# Nanobody mutants against a Brevibacillus fimbrial protein

The target is a fimbrial protein from Brevibacillus, or possibly one domain of it. The site centres on a β-strand near its C-terminus, whose backbone is open to pairing, and takes in a neighbouring patch of aromatic and aliphatic side chains.

Target sequence: MAEPLISWYSQDNTLDLAANGGWKIGTINAGDTSPQLGVLLWNNRGGTSAVSDMNDCTLTTVDTQGGSNSPVVTGKWVSTKVVSMSEVNFTAIGGNQSTKKIKASGQEDGTIAGAINDGVKENSKANFAEFILQATPPLNAPAGTFNFNVRVSYTFT

Starting nanobody (VHH, 125 residues): EVQLVESGGGVVQPGGSLRLSCAASGFTISDYDMYWYRQAAGIERELIAAIFHDGSIEYVDSVKGRFTISRDNSENTMYLQMNSLRAEDTGLYYCARSPPVPEDGPGPSFLEESWGQGTLVTVSS

Here is the predicted structure of the unmutated complex.
């Protein structure tokens, strides 16, 4: 079975976020919350042959080298609400110790299916996890630019 | 097909050594950032070491000086040499890969990290 084919789309399914500058947060004052970003994390979007499922999916933040050398990461400034899991509250994430399990609607915990689909959001709910991201630097956040990335980790067979 | 296969785990006494291997197929390991993780019972997986596509290496403090990550590009295999093992090192050890992120992105990027099935290390007296 071919490996999962991952893409990151806007919540309305129209824009490939990774190809269009990632998460454009802008500047946030300490203590303020950023604009929210809704995300569809797809496996095999519009694929005409099946690929492996993504299993054990978790979401977190990491620094630009995959570690925890950023206050964004160690301070868990980013939080997420997983719409495909019907969540109503945000959970703070950061590093490998504060991850959030995600899944596609109707799937087993941690699973995003790799089945053939037409890439249309309403028809393909098994092929994506849907979540909202926001960032809230704490009141005592130092001034400066802090780089980080949002990461999904998964297994497949 | 892409695969990551961990091996080299086993039972060892405290103070002993093991060398773990992560054999990769279906991709070239030097094109990716590669990681070792471990998972003790009842705890989330934790990163312990990384070797990045540019060859740079990082360790968490708890393994610095005891563990050495390396790769052999001709064998398409990553290694973890574990020395001075302690009971706290017991767990499943996983290798993982992630595509490298472009260094000059305009904002936070999105990363994907895939994992192998793991190899068990048991350190017991």
């Amino acid at each position: 079975m071919a490996e999962p084919l991952i893409s990151w789309y806007s919540q309305d399914n129209t824009l490939d976020l990774a190809a269009n500058g990632g998460w454009k947060i802008g500047t946030i004052n300490a203590g303020d919350t950023s604009p929210q970003l809704g995300v569809l994390l797809w496996n095999n979007r519009g694929g005409t042959s099946a690929v492996s499922d993504m299993n054990d999916c978790t979401l977190t933040t990491v620094d630009t080298q995959g570690g925890s050398n950023s206050p964004v990461v160690t301070g868990k400034w980013v939080s997420t609400k997983v719409v495909s899991m019907s969540e109503v509250n945000f959970t703070a994430i950061g590093g490998n110790q504060s991850t959030k399990k995600i899944k596609a609607s109707g799937q087993e915990d941690g699973t995003i299916a790799g089945a053939i689909n037409d890439g249309v959001k309403e028809n393909s709910k098994a092929n994506f996890a849907e979540f909202i991201l926001q960032a809230t630097p704490p009141l005592n956040a130092p001034a400066g630019t802090f780089n980080f990335n949002v990461r999904v980790s998964y297994t497949f067979t | 097909e892409v695969q990551l296969v961990e091996s080299g785990g086993g039972v060892v006494q405290p103070g002993g050594s093991l060398r773990l291997s992560c054999a990769a197929s279906g991709f070239t390991i030097s094109d990716y950032d590669m990681y070792w993780y471990r998972q003790a019972a009842g705890i989330e997986r934790e990163l312990i070491a990384a070797i990045f596509h540019d060859g740079s290496i990082e360790y968490v403090d708890s393994v610095k000086g005891r563990f050495t990550i390396s790769r052999d590009n001709s064998e398409n295999t990553m290694y973890l040499q574990m020395n001075s093992l302690r009971a706290e090192d017991t767990g499943l050890y996983y290798c993982a890969r992630s595509p490298p992120v472009p260094e000059d992105g305009p904002g936070p990027s999105f990363l994907e990290e895939s994992w192998g099935q793991g190899t068990l290390v048991t350190v017991s007296s």

Every structure and effect described here comes from computational prediction of the interface, not from measurement. Residues are numbered sequentially along each chain, without an antibody numbering scheme.

In the starting model, the binder's CDR3 and the framework just after it run alongside target Val150 to Tyr154, pairing backbone to backbone. Each mutant is made from, and compared with, the best design so far, called the incumbent.

## 1. p.Phe110Glu

The CDR3 mutant p.Phe110Glu is predicted to bind far more weakly than the starting design. Binder Phe110 nestles among target Trp8, Leu17, Gly22, Trp23 and Val150, whereas the mutant has no reliable placement on the target. A carboxylate is probably too costly to strip of water in such a hydrophobic pocket.

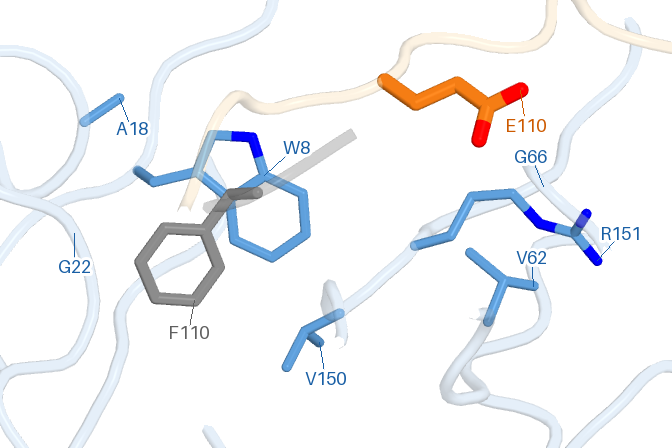
The p.Phe110Glu mutant is laid onto the earlier pose, with the old side chain gray, the new one orange and target residues, including Trp8, Gly22 and Val150, blue. Dashes in these pictures mark polar contacts in a single prediction; the discussion ignores those that don't recur across predictions.

## 2. p.Tyr35Phe/p.Glu112Gln

Together, p.Tyr35Phe/p.Glu112Gln are predicted to impair binding severely. Binder Tyr35, in CDR1, only grazes target Gln65 and Gly66, while Glu112, in CDR3, lies against target Ile6 and Val152 and hydrogen-bonds to Trp8. The mutant's pose is uncertain. A neutral amide may be a poorer partner for the indole NH, but the lost tyrosine hydroxyl could also matter.

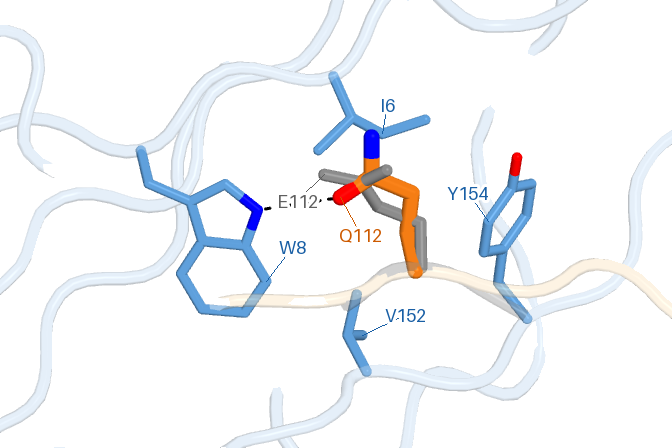
The p.Glu112Gln mutation is shown with target Ile6, Trp8, Val152 and Tyr154.

## 3. p.Pro108Ala/p.Leu111Val

The CDR3 pair p.Pro108Ala/p.Leu111Val is predicted to diminish binding. Binder Pro108 rests on target Trp23 and Phe148 and bonds to the Trp23 backbone. Binder Leu111 covers target Asn149 and Arg151 while its backbone pairs with Val150 and Val152. Each mutation trims nonpolar surface, but no dependable complex emerges to show the consequences.

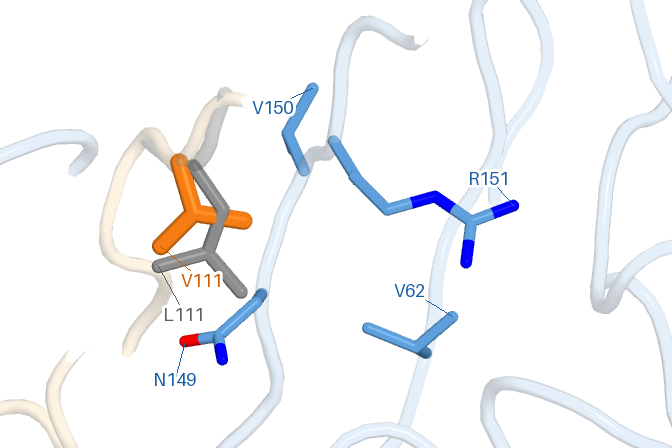
The p.Leu111Val mutation appears beside target Val62, Asn149, Val150 and Arg151.

## 4. p.Leu111Val

On its own, p.Leu111Val is predicted to impair binding, so this mutation needs no change at binder Pro108 to do harm. Again the binder cannot be placed with confidence. Valine generally suits a β-strand, and its shorter reach over target Asn149 and Arg151 is only a tentative explanation.

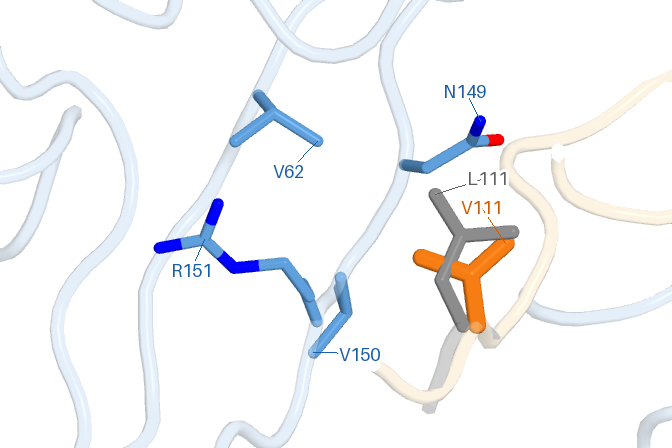
Target Val62, Asn149, Val150 and Arg151 are drawn around p.Leu111Val.

## 5. p.Phe52Tyr

With p.Phe52Tyr in CDR2, the nanobody is predicted to bind much more weakly. Binder Phe52 leans on target Gln65, in a loop, and adding just a hydroxyl leaves the docking unresolved. That group might crowd the loop or be buried without a partner, though the contacts do not establish either.

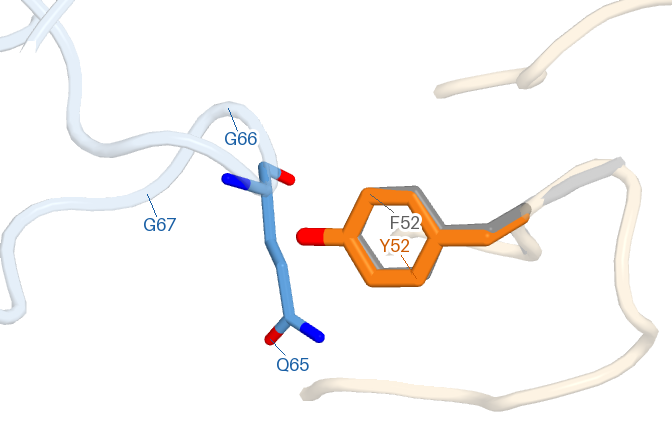
The p.Phe52Tyr mutant is overlaid on the earlier pose near target Gln65, Gly66 and Gly67.

## 6. p.Phe52Ala

Shortening the same side chain with p.Phe52Ala is predicted to diminish binding. No trustworthy pose results, but a methyl group presumably cannot replace the broad face that the ring offers target Gln65.

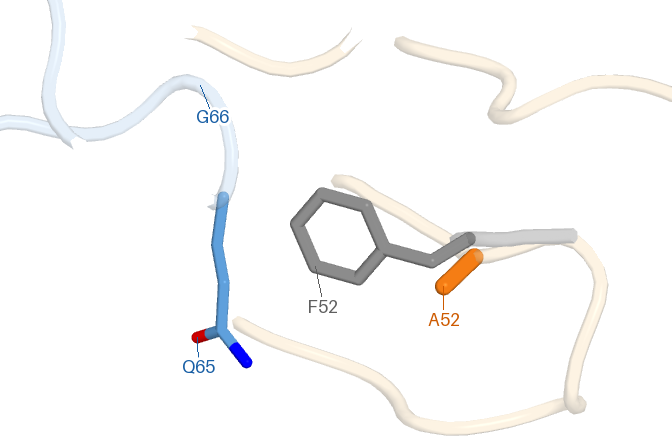
The p.Phe52Ala mutant is superposed on the earlier pose beside target Gln65 and Gly66.

## 7. p.Phe52Gly

The p.Phe52Gly mutant is predicted to bind far more weakly than the incumbent. It has no side chain to meet target Gln65 and settles into no convincing complex. Glycine also frees the CDR2 backbone, which may be why it costs more than alanine.

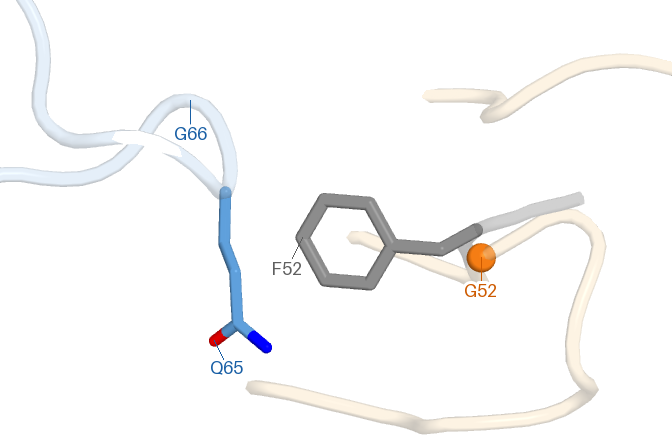
Target Gln65 and Gly66 are shown with p.Phe52Gly laid onto the earlier pose.

## 8. p.Phe110Ala

Back in CDR3, p.Phe110Ala is predicted to impair binding greatly. The ring that sits among target Trp8, Leu17, Trp23 and Val150 is gone, and the binder's position becomes uncertain. Since alanine carries no charge, the pocket appears to need hydrophobic bulk as well as neutrality.

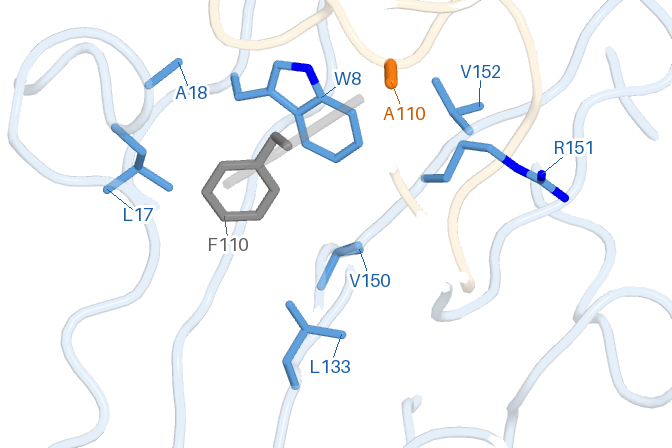
The p.Phe110Ala mutant is set onto the earlier pose among target residues including Trp8, Leu17, Leu133 and Val150.

## 9. p.Val101Leu/p.Ser114Pro

Combining p.Val101Leu/p.Ser114Pro in CDR3 is predicted to diminish binding sharply. Binder Val101 hardly reaches target Asn149, whereas Ser114 sits against target Tyr154 and Phe156. The mutant yields no credible pose. Proline could distort the backbone between binder Glu113 and Trp115, which pair with the target strand, but its effect is not separated from that of the leucine.

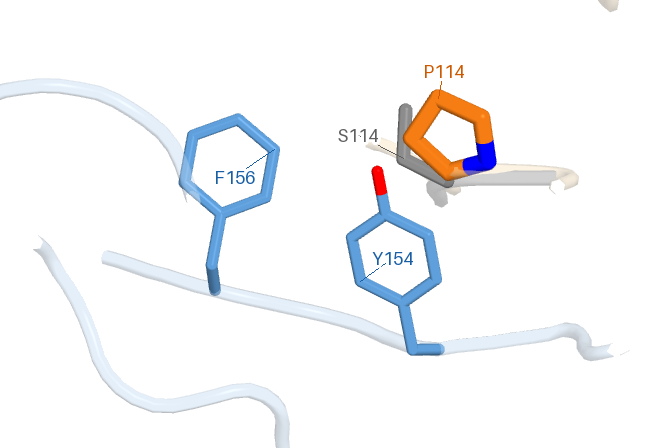
The p.Ser114Pro mutation is shown against target Tyr154 and Phe156.

## 10. p.Ser109Asn

The CDR3 mutant p.Ser109Asn is predicted to bind more tightly and replaces the starting design as the incumbent. Like serine, binder Asn109 has a backbone hydrogen bond to target Asn149 and pairs with the main chain of Val150. The unchanged contacts do not explain the gain.

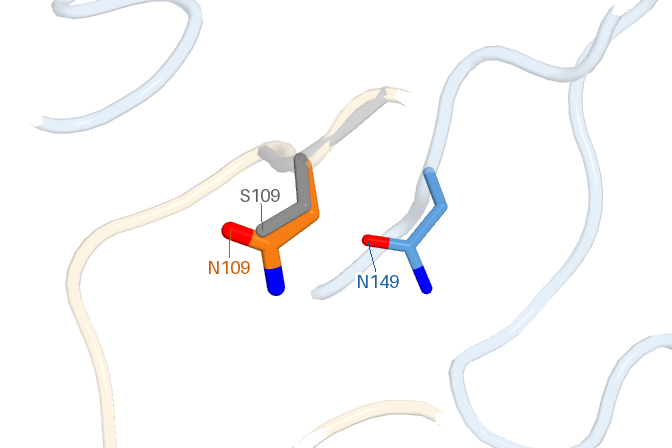
The p.Ser109Asn mutation appears next to target Asn149.

## 11. p.Pro106Ser

Added to the Asn109 incumbent, p.Pro106Ser is predicted to impair binding severely. Binder Pro106, in CDR3, touches target Gly21, and with serine there the complex is no longer well defined. Proline may matter as much for restraining the loop as for that small contact.

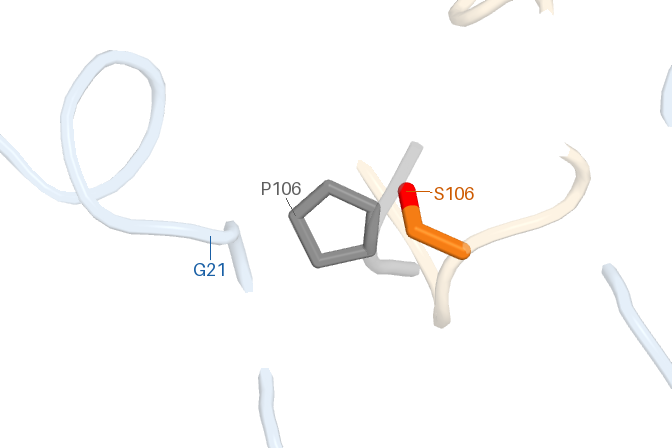
The p.Pro106Ser mutation is drawn with target Gly21.

## 12. p.Phe52Asn/p.Asn109Met

The double mutant p.Phe52Asn/p.Asn109Met is predicted to bind more weakly. Binder Met109 preserves the backbone bonds and adds packing against target Ala18 and Gly22, but binder Asn52 only brushes target Gln65. Losing the ring is a plausible cause, given the other Phe52 mutants, although methionine's own effect remains unknown.

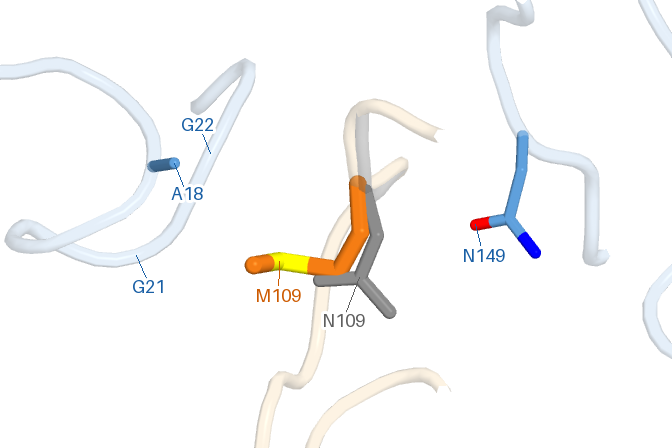
The p.Asn109Met mutation is shown among target Ala18, Gly21, Gly22 and Asn149.

## 13. p.Leu111Val

In the Asn109 background, p.Leu111Val is predicted to diminish binding greatly. Valine keeps leucine's contacts with target Asn149 and Arg151, along with the strand pairing. The losses lie elsewhere: binder Trp115 stops packing against target Tyr154 and Thr155, and binder Glu1 leaves target Met1. This suggests a subtle change in how the whole nanobody sits.

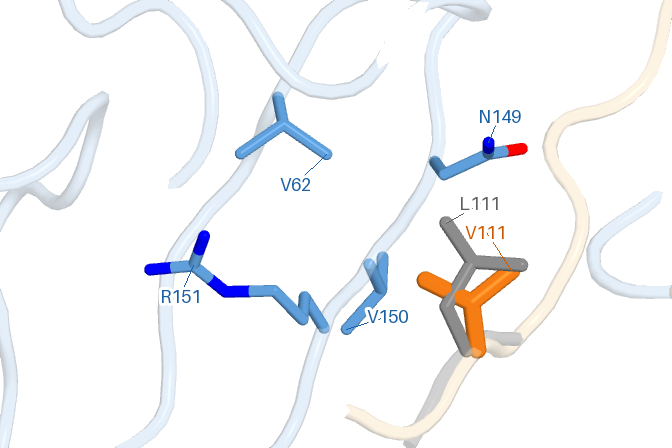
The p.Leu111Val mutation is seen with target Val62, Asn149, Val150 and Arg151.

## 14. p.Gly105Arg

Introducing p.Gly105Arg into CDR3 is predicted to boost binding, and it joins Asn109 in the incumbent. Glycine makes no consistent contact, whereas binder Arg105 hydrogen-bonds to the backbone of target Ala18, in a short helix. Binder Asn109 also gains a hydrogen bond to target Asn149. Arginine's length and donor groups seem to extend the interface at its rim.

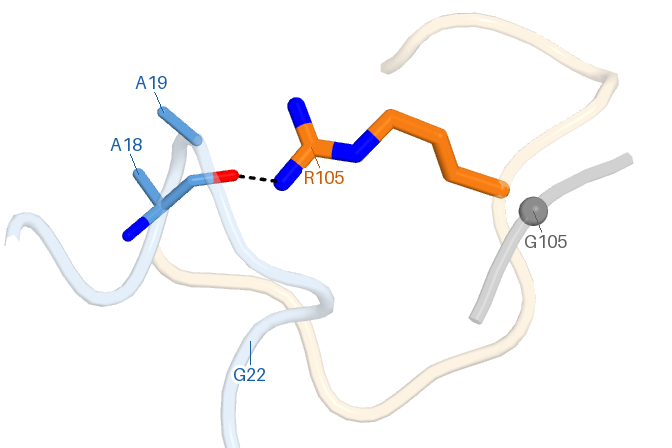
The p.Gly105Arg mutation appears beside target Ala18, Ala19 and Gly22.

## 15. p.Phe110Leu

With p.Phe110Leu, the nanobody is predicted to bind more weakly. Leucine still meets target Trp8, Leu17, Gly22 and Val150 but loses Trp23, and the bond from binder Arg105 to target Ala18 disappears. A smaller aliphatic group apparently fills this pocket less well than the ring.

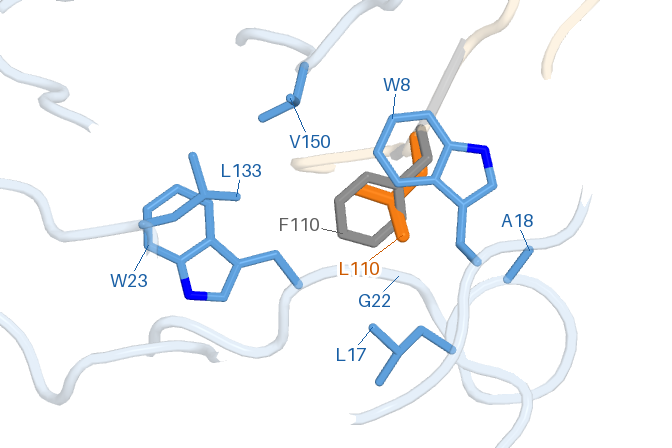
The p.Phe110Leu mutation is shown amid target residues including Trp8, Leu17, Trp23 and Val150.

## 16. p.Pro108Val/p.Glu112Asp

The pair p.Pro108Val/p.Glu112Asp is predicted to impair binding. Binder Val108 retains proline's contacts with target Trp23, Ile25 and Phe148. Binder Asp112 keeps target Ile6 but gives up Val152 and Trp8, including the hydrogen bond. The contacts point to aspartate being too short, though a looser backbone without proline could contribute.

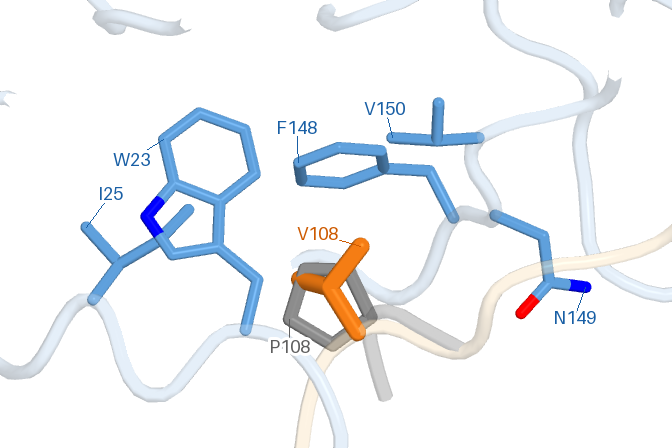
The p.Pro108Val mutation is drawn with target residues including Trp23, Ile25 and Phe148.

## 17. p.Leu111Val/p.Glu113Leu

Together, p.Leu111Val/p.Glu113Leu are predicted to improve binding, and both are carried forward. Binder Val111 keeps leucine's contacts. Binder Leu113 still lies on target Arg151 and Ser153 and pairs with Val152 and Tyr154, but lacks glutamate's salt bridge to Arg151 and hydrogen bond to Ser153. Binder Asn109 also loses its added bond to target Asn149.

No new contact explains the gain. The mutated side chains are neighbours on one face of the strand and may jointly make a better nonpolar cover for the aliphatic stem of target Arg151. Valine alone is unfavourable in earlier backgrounds, but neither mutation is tested singly in this one, so the credit belongs to the pair.

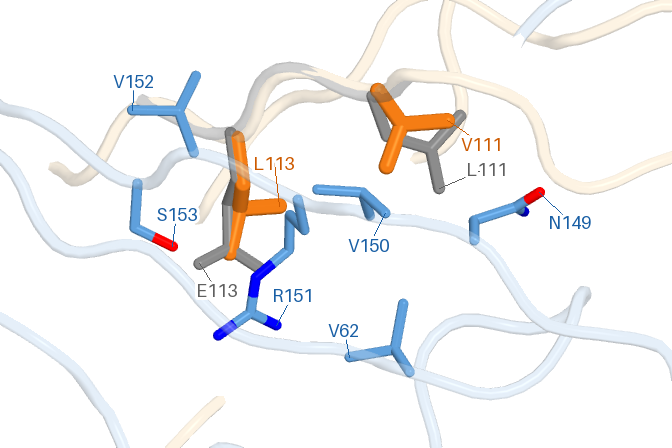
The p.Leu111Val/p.Glu113Leu pair is shown along target Asn149 to Ser153, with Val62 also drawn.

## The resulting design and what the target wants

The best design carries p.Gly105Arg/p.Ser109Asn/p.Leu111Val/p.Glu113Leu and is predicted to bind far more tightly than the start, with a confidently modelled interface.

Final sequence: EVQLVESGGGVVQPGGSLRLSCAASGFTISDYDMYWYRQAAGIERELIAAIFHDGSIEYVDSVKGRFTISRDNSENTMYLQMNSLRAEDTGLYYCARSPPVPEDRPGPNFVELSWGQGTLVTVSS

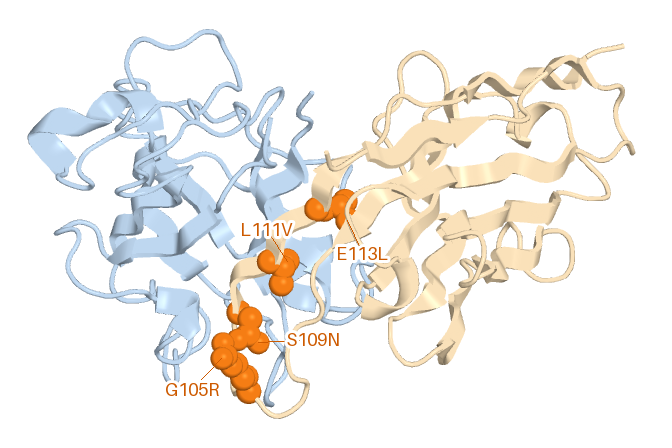
The whole final complex shows the target in pale blue and the binder in pale orange, with side chains that differ from the start as orange spheres.

The predictions favor a binder whose backbone, from position 108 to 115, pairs with target Trp23 and the Val150 to Tyr154 strand. Along it they favor phenylalanine at 110 for the hydrophobic pocket and, less certainly, glutamate at 112 to reach target Trp8. Elsewhere on the binder they prefer phenylalanine at 52, arginine at 105, proline at 106, asparagine at 109, and valine at 111 together with leucine at 113. Binder Tyr37, Arg97 and Trp115 also engage the target in the model, although no mutant tests them.

The changes to avoid, on these predictions, are a smaller or acidic residue at binder position 110, replacement of Phe52 even by tyrosine, serine at 106, and valine at 111 while 113 remains glutamate. Proline at 114 and a shortened or neutralized Glu112 are also suspect, though that evidence comes only from double mutants.